Side-chain swaps in a nanobody against a Rhodococcus pyridoxamine 5'-phosphate oxidase family protein

Target sequence: MTTTAPDSVLSTAECIRLLRSVPVGRMVFTENAVPALRPVTFATVGGEVVIPTDDESFARFDGELLAFEAGDIDLITRIGWSVTAMGHATYVASADAVARFHHRNAVPWSIHPGDRHLIIDMEYVSGRHVTLIRRDGDTR

Starting nanobody (VHH) sequence: EVQLVESGGGLVQAGGSLGLSCSASGLTFSTYTMGWYRQAPGKQREFVARIAYYGGTRYADTVKGRFTISRDNAKNTVYLQMNSLKPEDTAVYYCSSRYGITEEYWGQGTLVTVSS

Here is the predicted structure of the unmutated complex.
């Protein structure tokens, strides 16, 4: 019996390391009772997903339970990883709160007083190495 | 060794107020998110309040407007001010501290009893 190598479940520490290795991911939420997905720039800071934004409509997510996904899958080999985090979000717009992020952590972008952030507390995190089915002609 | 020690529990009449505190040692307090949970006899532990290292607060719906969480980083202490107490608030109250996902610590709890 021939089996495809199974995806392996990542440890929490490995999930955090991988999240720190990429600068973009996808925010998952509900809009008008329908699942929606929005690509975002992010950083993993102190166990949180921190999303810089100048879009004041993100204030609606304050207190909401959100999901977030980031990954990196090679288009030729179809091998890579995916990490999903879920937790309650906090919308932060005060200059003092923003300065505390910058001081505690070296975020990979400039933070100015008044800049807005959506922070997702990683209450649940899971991740996996993946091997996706390759189509004929994808092999190198 | 990380230690969280709650204090301030006791017996109080309904409508009264009580302040809890939790002293933390063995950690860099200012980098931790601090919280309060409670567990009534025969029930599951439930979330009460949290205060993040960056200052953001969140409360359970059942305590909003009555309870206030605060922290003093110079004293390594988190506080829970409980006003307008109800018999339903009777529980053992636990302090928690969290850094990221992998570091979570709990105190031993302090009993709050609200008599009618």
């Amino acid at each position: 019996m021939t089996t495809t190598a199974p995806d392996s479940v990542l440890s929490t520490a490995e999930c955090i390391r991988l999240l720190r290795s990429v600068p973009v991911g996808r925010m998952v939420f509900t809009e008008n009772a329908v699942p929606a997905l929005r690509p975002v720039t992010f950083a993993t800071v102190g166990g949180e997903v921190v999303i810089p934004t100048d879009d004041e409509s993100f204030a609606r997510f304050d207190g909401e339970l959100l999901a977030f996904e980031a990954g990196d899958i090679d288009l030729i080999t179809r091998i890579g990883w995916s990490v999903t985090a879920m937790g309650h979000a906090t919308y932060v717009a005060s200059a003092d709160a923003v300065a505390r992020f910058h001081h505690r952590n070296a975020v990979p972008w400039s933070i100015h007083p008044g800049d807005r952030h959506l922070i997702i507390d990683m209450e649940y995190v899971s991740g996996r190495h993946v091997t996706l089915i390759r189509r004929d002609g994808d092999t190198r | 060794e990380v230690q969280l020690v709650e204090s301030g529990g006791g017996l109080v009449q309904a409508g009264g107020s009580l302040g809890l505190s939790c002293s933390a040692s063995g950690l860099t307090f200012s980098t931790y998110t601090m919280g309060w949970y409670r567990q009534a006899p025969g029930k599951q532990r439930e979330f009460v309040a949290r205060i993040a290292y960056y200052g953001g607060t969140r409360y359970a719906d059942t305590v909003k407007g009555r309870f206030t969480i605060s922290r003093d980083n110079a004293k390594n202490t988190v506080y829970l001010q409980m006003n307008s107490l109800k018999p339903e608030d009777t529980a053992v109250y636990y302090c928690s501290s969290r850094y990221g996902i992998t570091e979570e610590y709990w105190g031993q709890g302090t009993l709050v009893t609200v008599s009618s």

The site on the target spans helices, strands and loops. Its helical residues Phe101 and Arg104 lie near the strand residues Glu48 and Ile119, and the nanobody meets this region with Thr31 in CDR1, Tyr53 and Tyr54 in CDR2, and Tyr99 in CDR3. Elsewhere, the binder's Arg58 and Arg98 form salt bridges with the target's Glu123 and Asp121, respectively, while its Ile101 rests against the target's Thr12, Ile16, Met122 and Val125. Numbering is sequential along each chain, with no antibody scheme applied.

All structures and binding outcomes here are computed predictions, and none comes from an assay. Each mutant is made from, and compared with, the best design so far, called the incumbent.

1. Does T33V, in CDR1, compromise predicted binding? Result: Yes, it does. The binder's Thr33 only grazes the target's Glu48, yet with valine the complex cannot be modelled with confidence. Valine has nearly the same shape but lacks the hydroxyl, so a small polar group may matter beside this acid or within the nanobody itself. So faint a contact does not settle the cause.

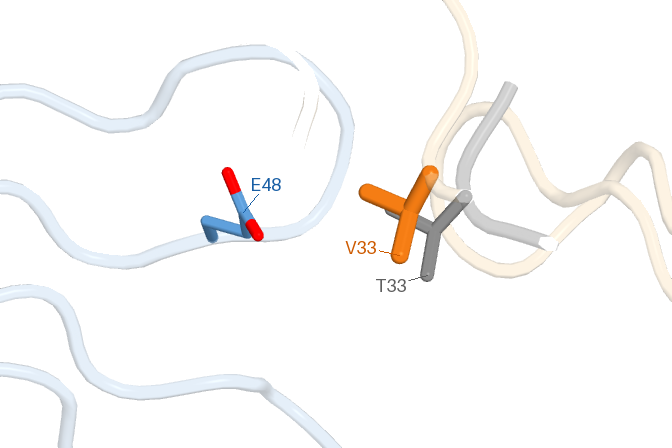
The T33V swap beside Glu48, with the old side chain gray, the new one orange and target residues blue. Throughout, dashed lines are the polar contacts of just the one model drawn; only those that persist from model to model count as bonds in the text.

2. Relative to the incumbent, would Y54K, in CDR2, be expected to raise or lower binding? Result: Lower it, most likely. The binder's Tyr54 lies against the target's Phe101 and Ile119, whereas the lysine mutant finds no dependable binding position. A flexible, charged chain is probably a poor substitute for a broad ring on these hydrophobic residues.

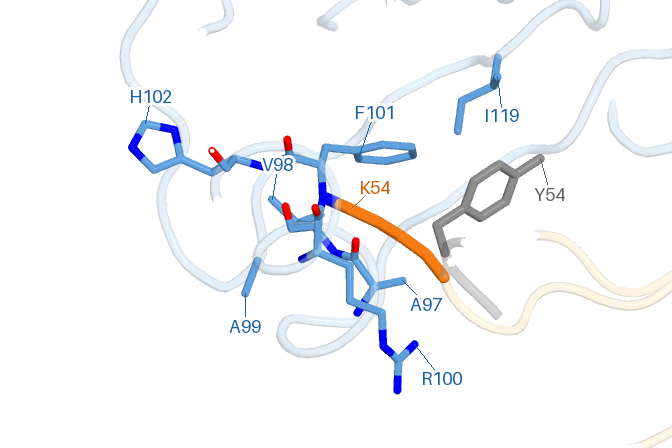
Y54K laid onto the earlier design's pose, with target residues including Arg100, Phe101 and Ile119.

3. Is predicted binding impaired by Y53F, in CDR2? Result: Yes, it is impaired. The binder's Tyr53 hydrogen-bonds to the target's Glu48 and nestles against Glu48, Phe101 and Arg104. Phenylalanine keeps the ring and drops only the hydroxyl, yet the mutant's placement becomes uncertain. This suggests that the hydrogen bond helps anchor the loop and that a ring alone is insufficient.

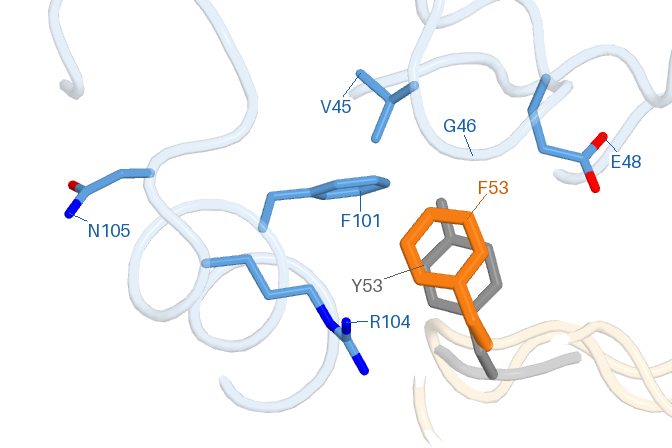
Y53F with target residues including Glu48, Phe101, Arg104 and Asn105.

4. Is G55R, in CDR2, bad news for predicted binding? Result: Yes, it is bad news. The binder's Gly55 just brushes the target's Arg100, and arginine in its place leaves no reliable model of the complex. Like charges could repel here, but the loop may also simply need glycine, which can adopt backbone angles that strain other residues.

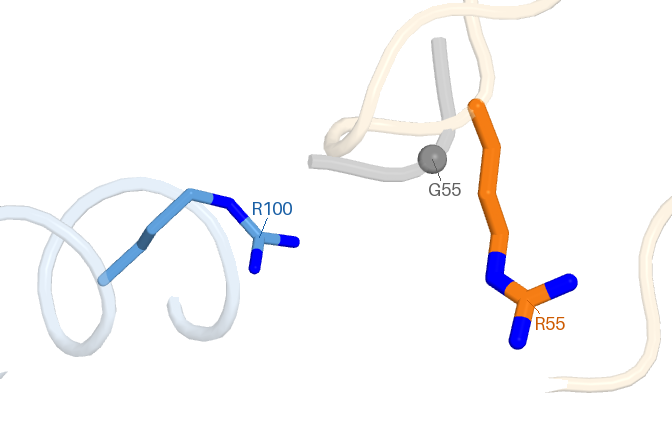
G55R shown with the target's Arg100.

5. Say whether R98G, in CDR3, compromises predicted binding. Result: Yes, binding is compromised in the model. The binder's Arg98 forms a salt bridge with the target's Asp121, and the glycine mutant has no well-defined bound arrangement. The swap removes the charge pairing and may also loosen CDR3, so either effect could contribute.

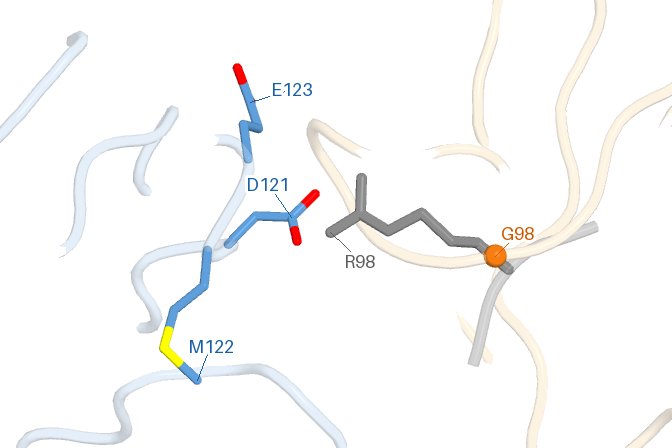
R98G overlaid on the earlier design's pose, with the target's Asp121, Met122 and Glu123.

6. Compared with the incumbent, should G55W raise or lower binding? Result: It is predicted to lower it. The glancing contact between the binder's Gly55 and the target's Arg100 gives way to a complex that cannot be placed reliably. Tryptophan is uncharged, so repulsion cannot account for both swaps at this position. Limited room or a need for glycine's flexibility would fit both.

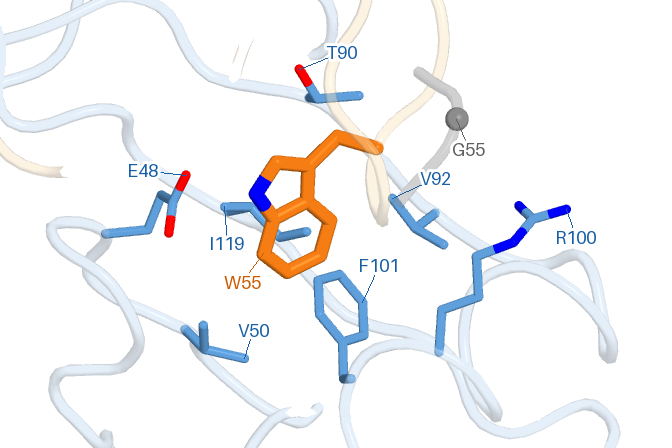
G55W laid onto the earlier design's pose, with target residues including Val92, Arg100, Phe101 and Ile119.

7. Is modelled binding impaired by Y54Q? Result: Yes, the prediction is weaker. Glutamine replaces the binder ring that covers the target's Phe101 and Ile119, and no convincing docking emerges. Because neutral glutamine shares lysine's outcome, the lost aromatic surface is a likelier explanation than charge alone.

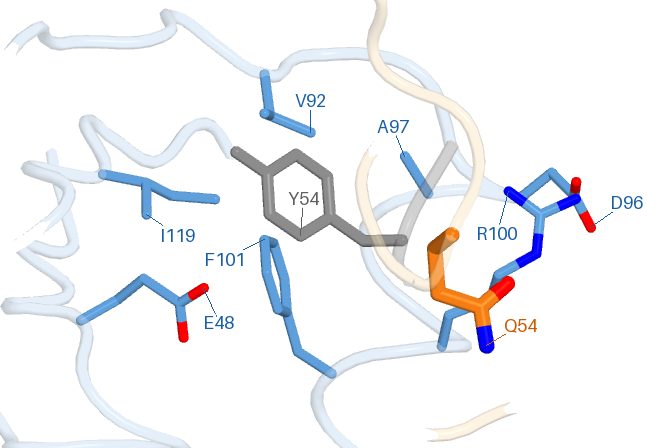
Y54Q superimposed on the earlier design's pose, with target residues including Ala97, Phe101 and Ile119.

8. Would Y99W, in CDR3, be bad news for binding? Result: Yes, according to the prediction. The binder's Tyr99 leans on the target's Arg104, while the tryptophan mutant's position on the target is left in doubt. Either ring can in principle stack with arginine, so the old contact does not explain the loss. The larger ring may fit poorly, or the hydroxyl may matter.

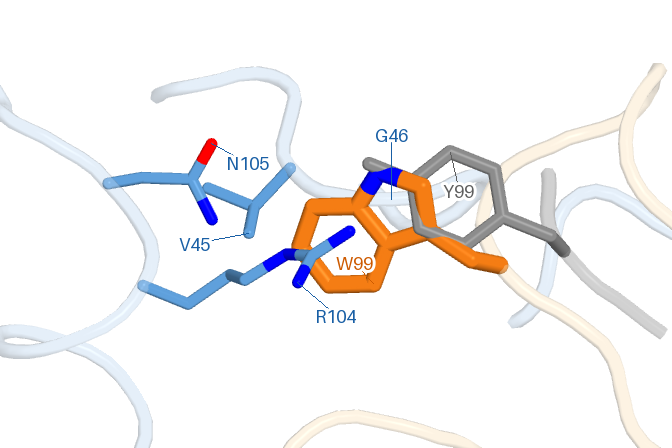
Y99W with the target's Val45, Gly46, Arg104 and Asn105.

9. Does Y54H compromise predicted binding? Result: Yes, it compromises it. Histidine keeps an aromatic ring where the binder's Tyr54 meets the target's Phe101 and Ile119, but the modelled complex is again unreliable. Its ring is smaller and more polar, which suggests that this patch calls for a large, mostly nonpolar face.

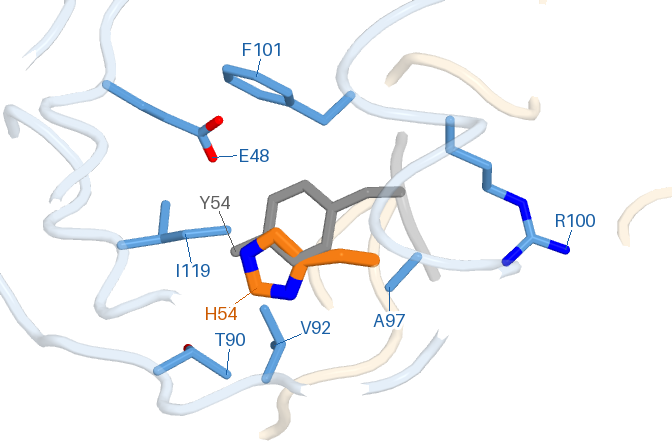
Y54H with target residues including Val92, Ala97, Phe101 and Ile119.

10. Relative to the incumbent, would T33R be expected to raise or lower binding? Result: Lower it, in all likelihood. The binder's Thr33 sits at the edge of contact with the target's Glu48. Arginine could in principle pair with that acid, yet no trustworthy complex results. Taken with valine, this hints that both threonine's small size and its hydroxyl count, although the contacts cannot confirm it.

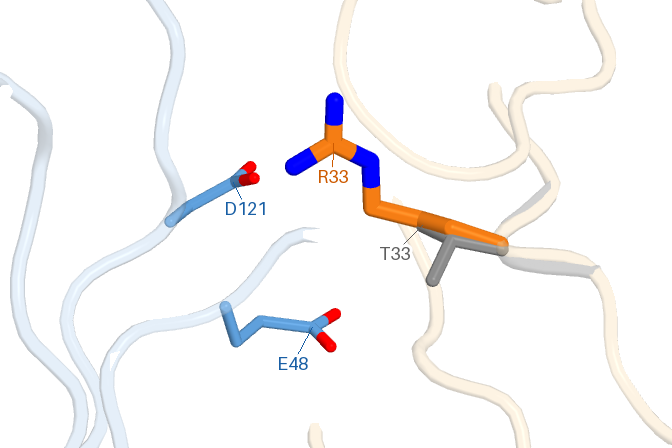
T33R overlaid on the earlier design's pose, with the target's Glu48 and Asp121.

11. Is predicted binding impaired by Y53H? Result: Yes, impaired. The binder's Tyr53 supplies a hydrogen bond to the target's Glu48 along with ring contact to Phe101 and Arg104, and with histidine the docking is unresolved. Histidine can donate a hydrogen bond but is shorter, so the position seems to need a donor at tyrosine's reach.

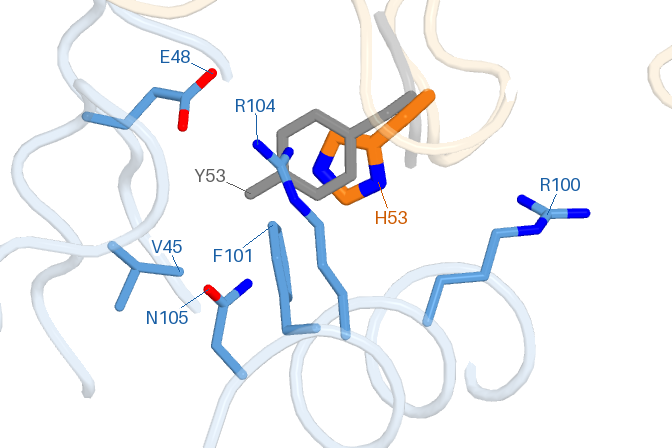
Y53H laid onto the earlier design's pose, with target residues including Glu48, Phe101 and Arg104.

12. Is T31D, in CDR1, bad news for predicted binding? Result: No, it is very good news, a large gain that makes this mutant the incumbent. Like threonine before it, the binder's Asp31 rests against the target's Arg104 and keeps a backbone hydrogen bond to it. The new contacts arise in CDR2, where Tyr53 gains a hydrogen bond to the target's Asn105 and Tyr54 gains one to Thr90. A negative charge near the target's Arg100 and Arg104 plausibly helps seat the nanobody, though no salt bridge appears at Asp31.

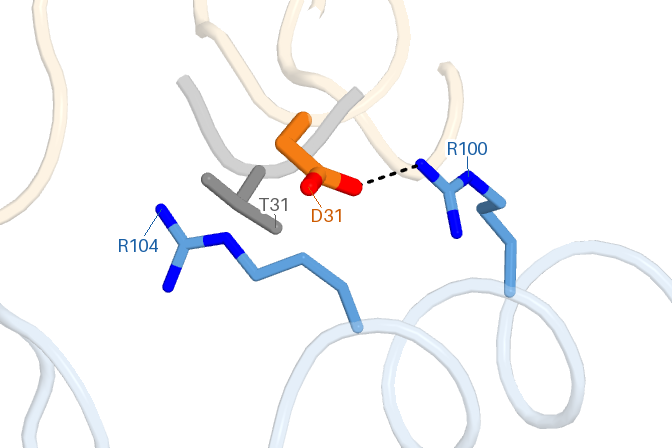
T31D with the target's Arg100 and Arg104.

13. Say whether Y53L, made alongside Asp31, compromises predicted binding. Result: Yes, severely. In the incumbent, the binder's Tyr53 hydrogen-bonds to the target's Glu48 and Asn105 while pressing on Phe101 and Arg104. The leucine mutant has no credible placement. Leucine offers neither a flat ring nor a polar tip, so hydrophobic bulk alone appears inadequate.

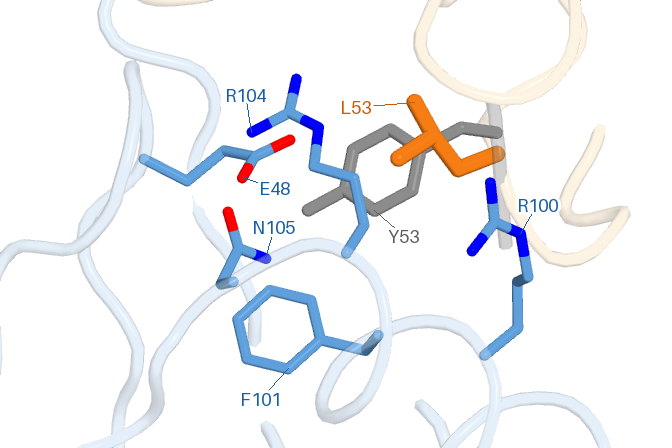
Y53L superimposed on the earlier design's pose, with target residues including Glu48, Phe101, Arg104 and Asn105.

14. Relative to the incumbent, would G56Y, in CDR2, be expected to raise or lower binding? Result: Raise it, most likely, and the mutant carrying both T31D and G56Y becomes the incumbent. The binder's Gly56 hardly reaches the target's Thr90. Tyr56 spreads across Thr90, Val92, Ser94 and Ala97 and hydrogen-bonds to the backbone of Ala93 and Ser94. The ring seems to cover unused surface while its polar end engages the target's loop. That apparently outweighs the loss of the hydrogen bond from the binder's Tyr54 to Thr90.

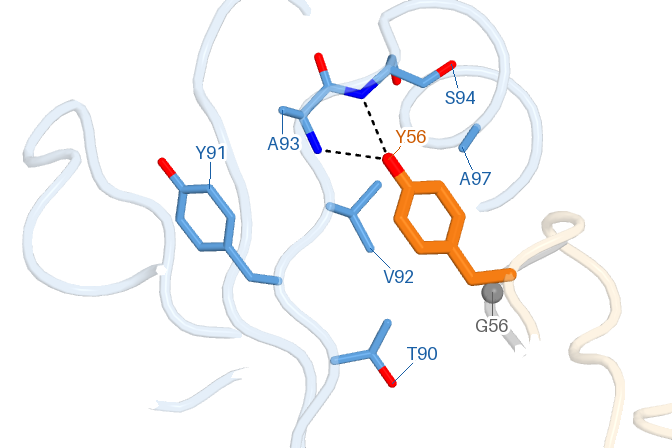
G56Y with target residues including Thr90, Val92, Ala93, Ser94 and Ala97.

15. Is predicted binding impaired by G55A? Result: Yes, and by a wide margin. Neither Gly55 in the incumbent nor Ala55 in the mutant makes lasting contact with the target, and the losses appear elsewhere. The binder's Arg50 loses its hydrogen bond to the target's Thr90, and Tyr56 loses both its packing and its backbone hydrogen bond with Ser94. Since even a methyl group is costly, glycine probably permits a loop shape that positions its neighbors, which would also fit the arginine and tryptophan results.

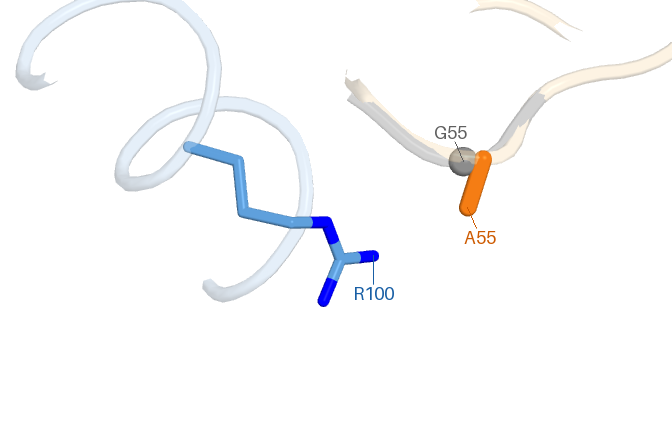
G55A shown with the target's Arg100.

16. Would Y54R be bad news for binding? Result: Yes, the prediction is much worse. The binder's Tyr54 now sits among the target's Val92, Ala97, Arg100, Phe101 and Ile119, and with arginine the complex loses any assured geometry. A positive charge is likely unwelcome in this mostly nonpolar setting beside Arg100. As with lysine, glutamine and histidine, the common loss is tyrosine's broad ring.

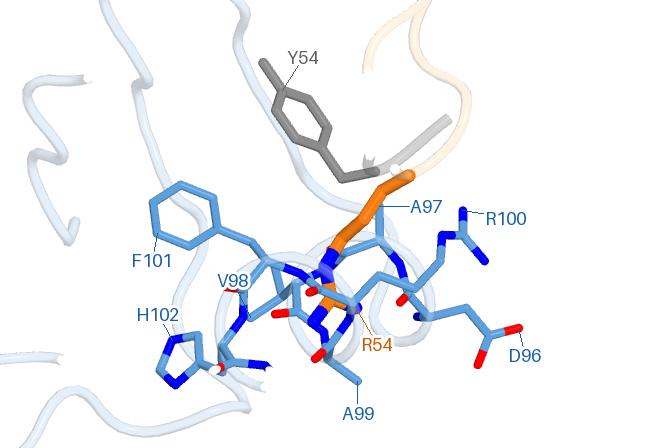
Y54R laid onto the earlier design's pose, with target residues including Ala97, Arg100 and Phe101.

17. Does Y53E compromise predicted binding? Result: Yes, greatly. The swap removes the binder side chain that hydrogen-bonds to the target's Glu48 and Asn105 and lies against Phe101 and Arg104, and the mutant cannot be docked convincingly. Glutamate might be drawn to Arg104, but it would also face the like-charged Glu48. Each replacement tried here lacks tyrosine's combination of ring and far-reaching donor, which probably explains their shared outcome.

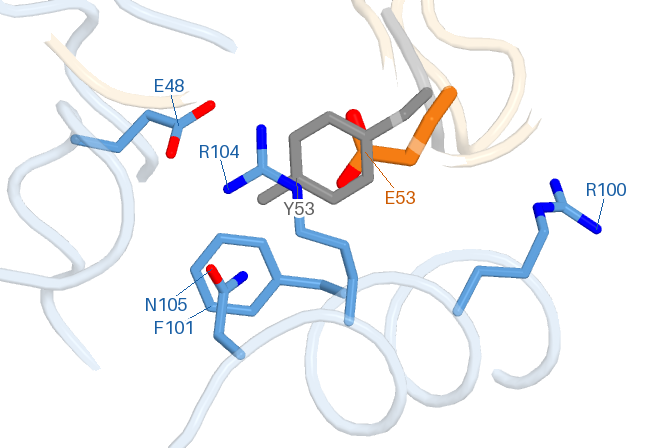
Y53E overlaid on the earlier design's pose, with target residues including Glu48, Phe101, Arg104 and Asn105.

The best design overall carries T31D and G56Y. It is predicted to bind far better than the starting nanobody, with moderate confidence in the modelled interface.

Final sequence: EVQLVESGGGLVQAGGSLGLSCSASGLTFSDYTMGWYRQAPGKQREFVARIAYYGYTRYADTVKGRFTISRDNAKNTVYLQMNSLKPEDTAVYYCSSRYGITEEYWGQGTLVTVSS

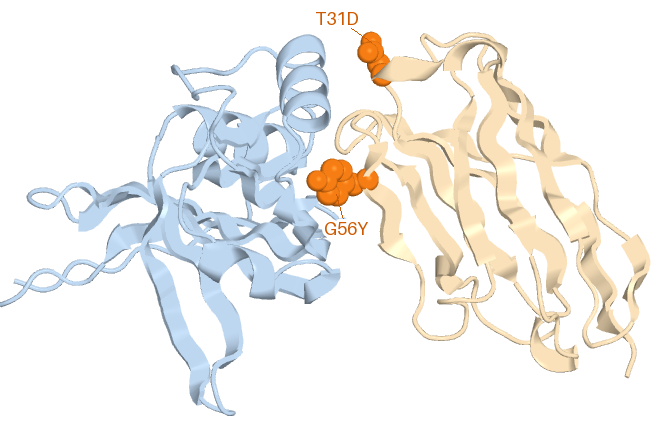
The whole final complex, with the target pale blue, the binder pale orange and the side chains changed by T31D and G56Y as orange spheres.

For this target, the predictions favor a CDR2 built around tyrosines. The binder's Tyr53 offers a ring to the target's Phe101 and Arg104 and hydrogen bonds to Glu48 and Asn105. Tyr54 covers the hydrophobic patch of Val92, Ala97, Phe101 and Ile119, and Tyr56 extends the interface to the Ala93–Ser94 loop. Between them, Gly55 is favored, apparently for the loop's shape. In CDR1, the predictions prefer aspartate at position 31, beside the target's Arg104, and threonine at position 33.

Arginines serve the target's acidic strand residues. In the final model, the binder's Arg50 pairs with Asp121 and hydrogen-bonds to Thr90, while Arg58 pairs with Glu123 and rests on His88. Arg98 hydrogen-bonds to the backbone of the target's Met122, Tyr99 lies on Arg104, and Ile101 meets Ile16, Gly47 and Met122. Of these binder positions, only 98 and 99 are tested by swaps.

The predictions disfavor losing the hydroxyl or ring at binder position 53, placing smaller polar or charged residues at 54, and adding even a small side chain at 55. They also weigh against valine or arginine at 33, glycine at 98 and tryptophan at 99.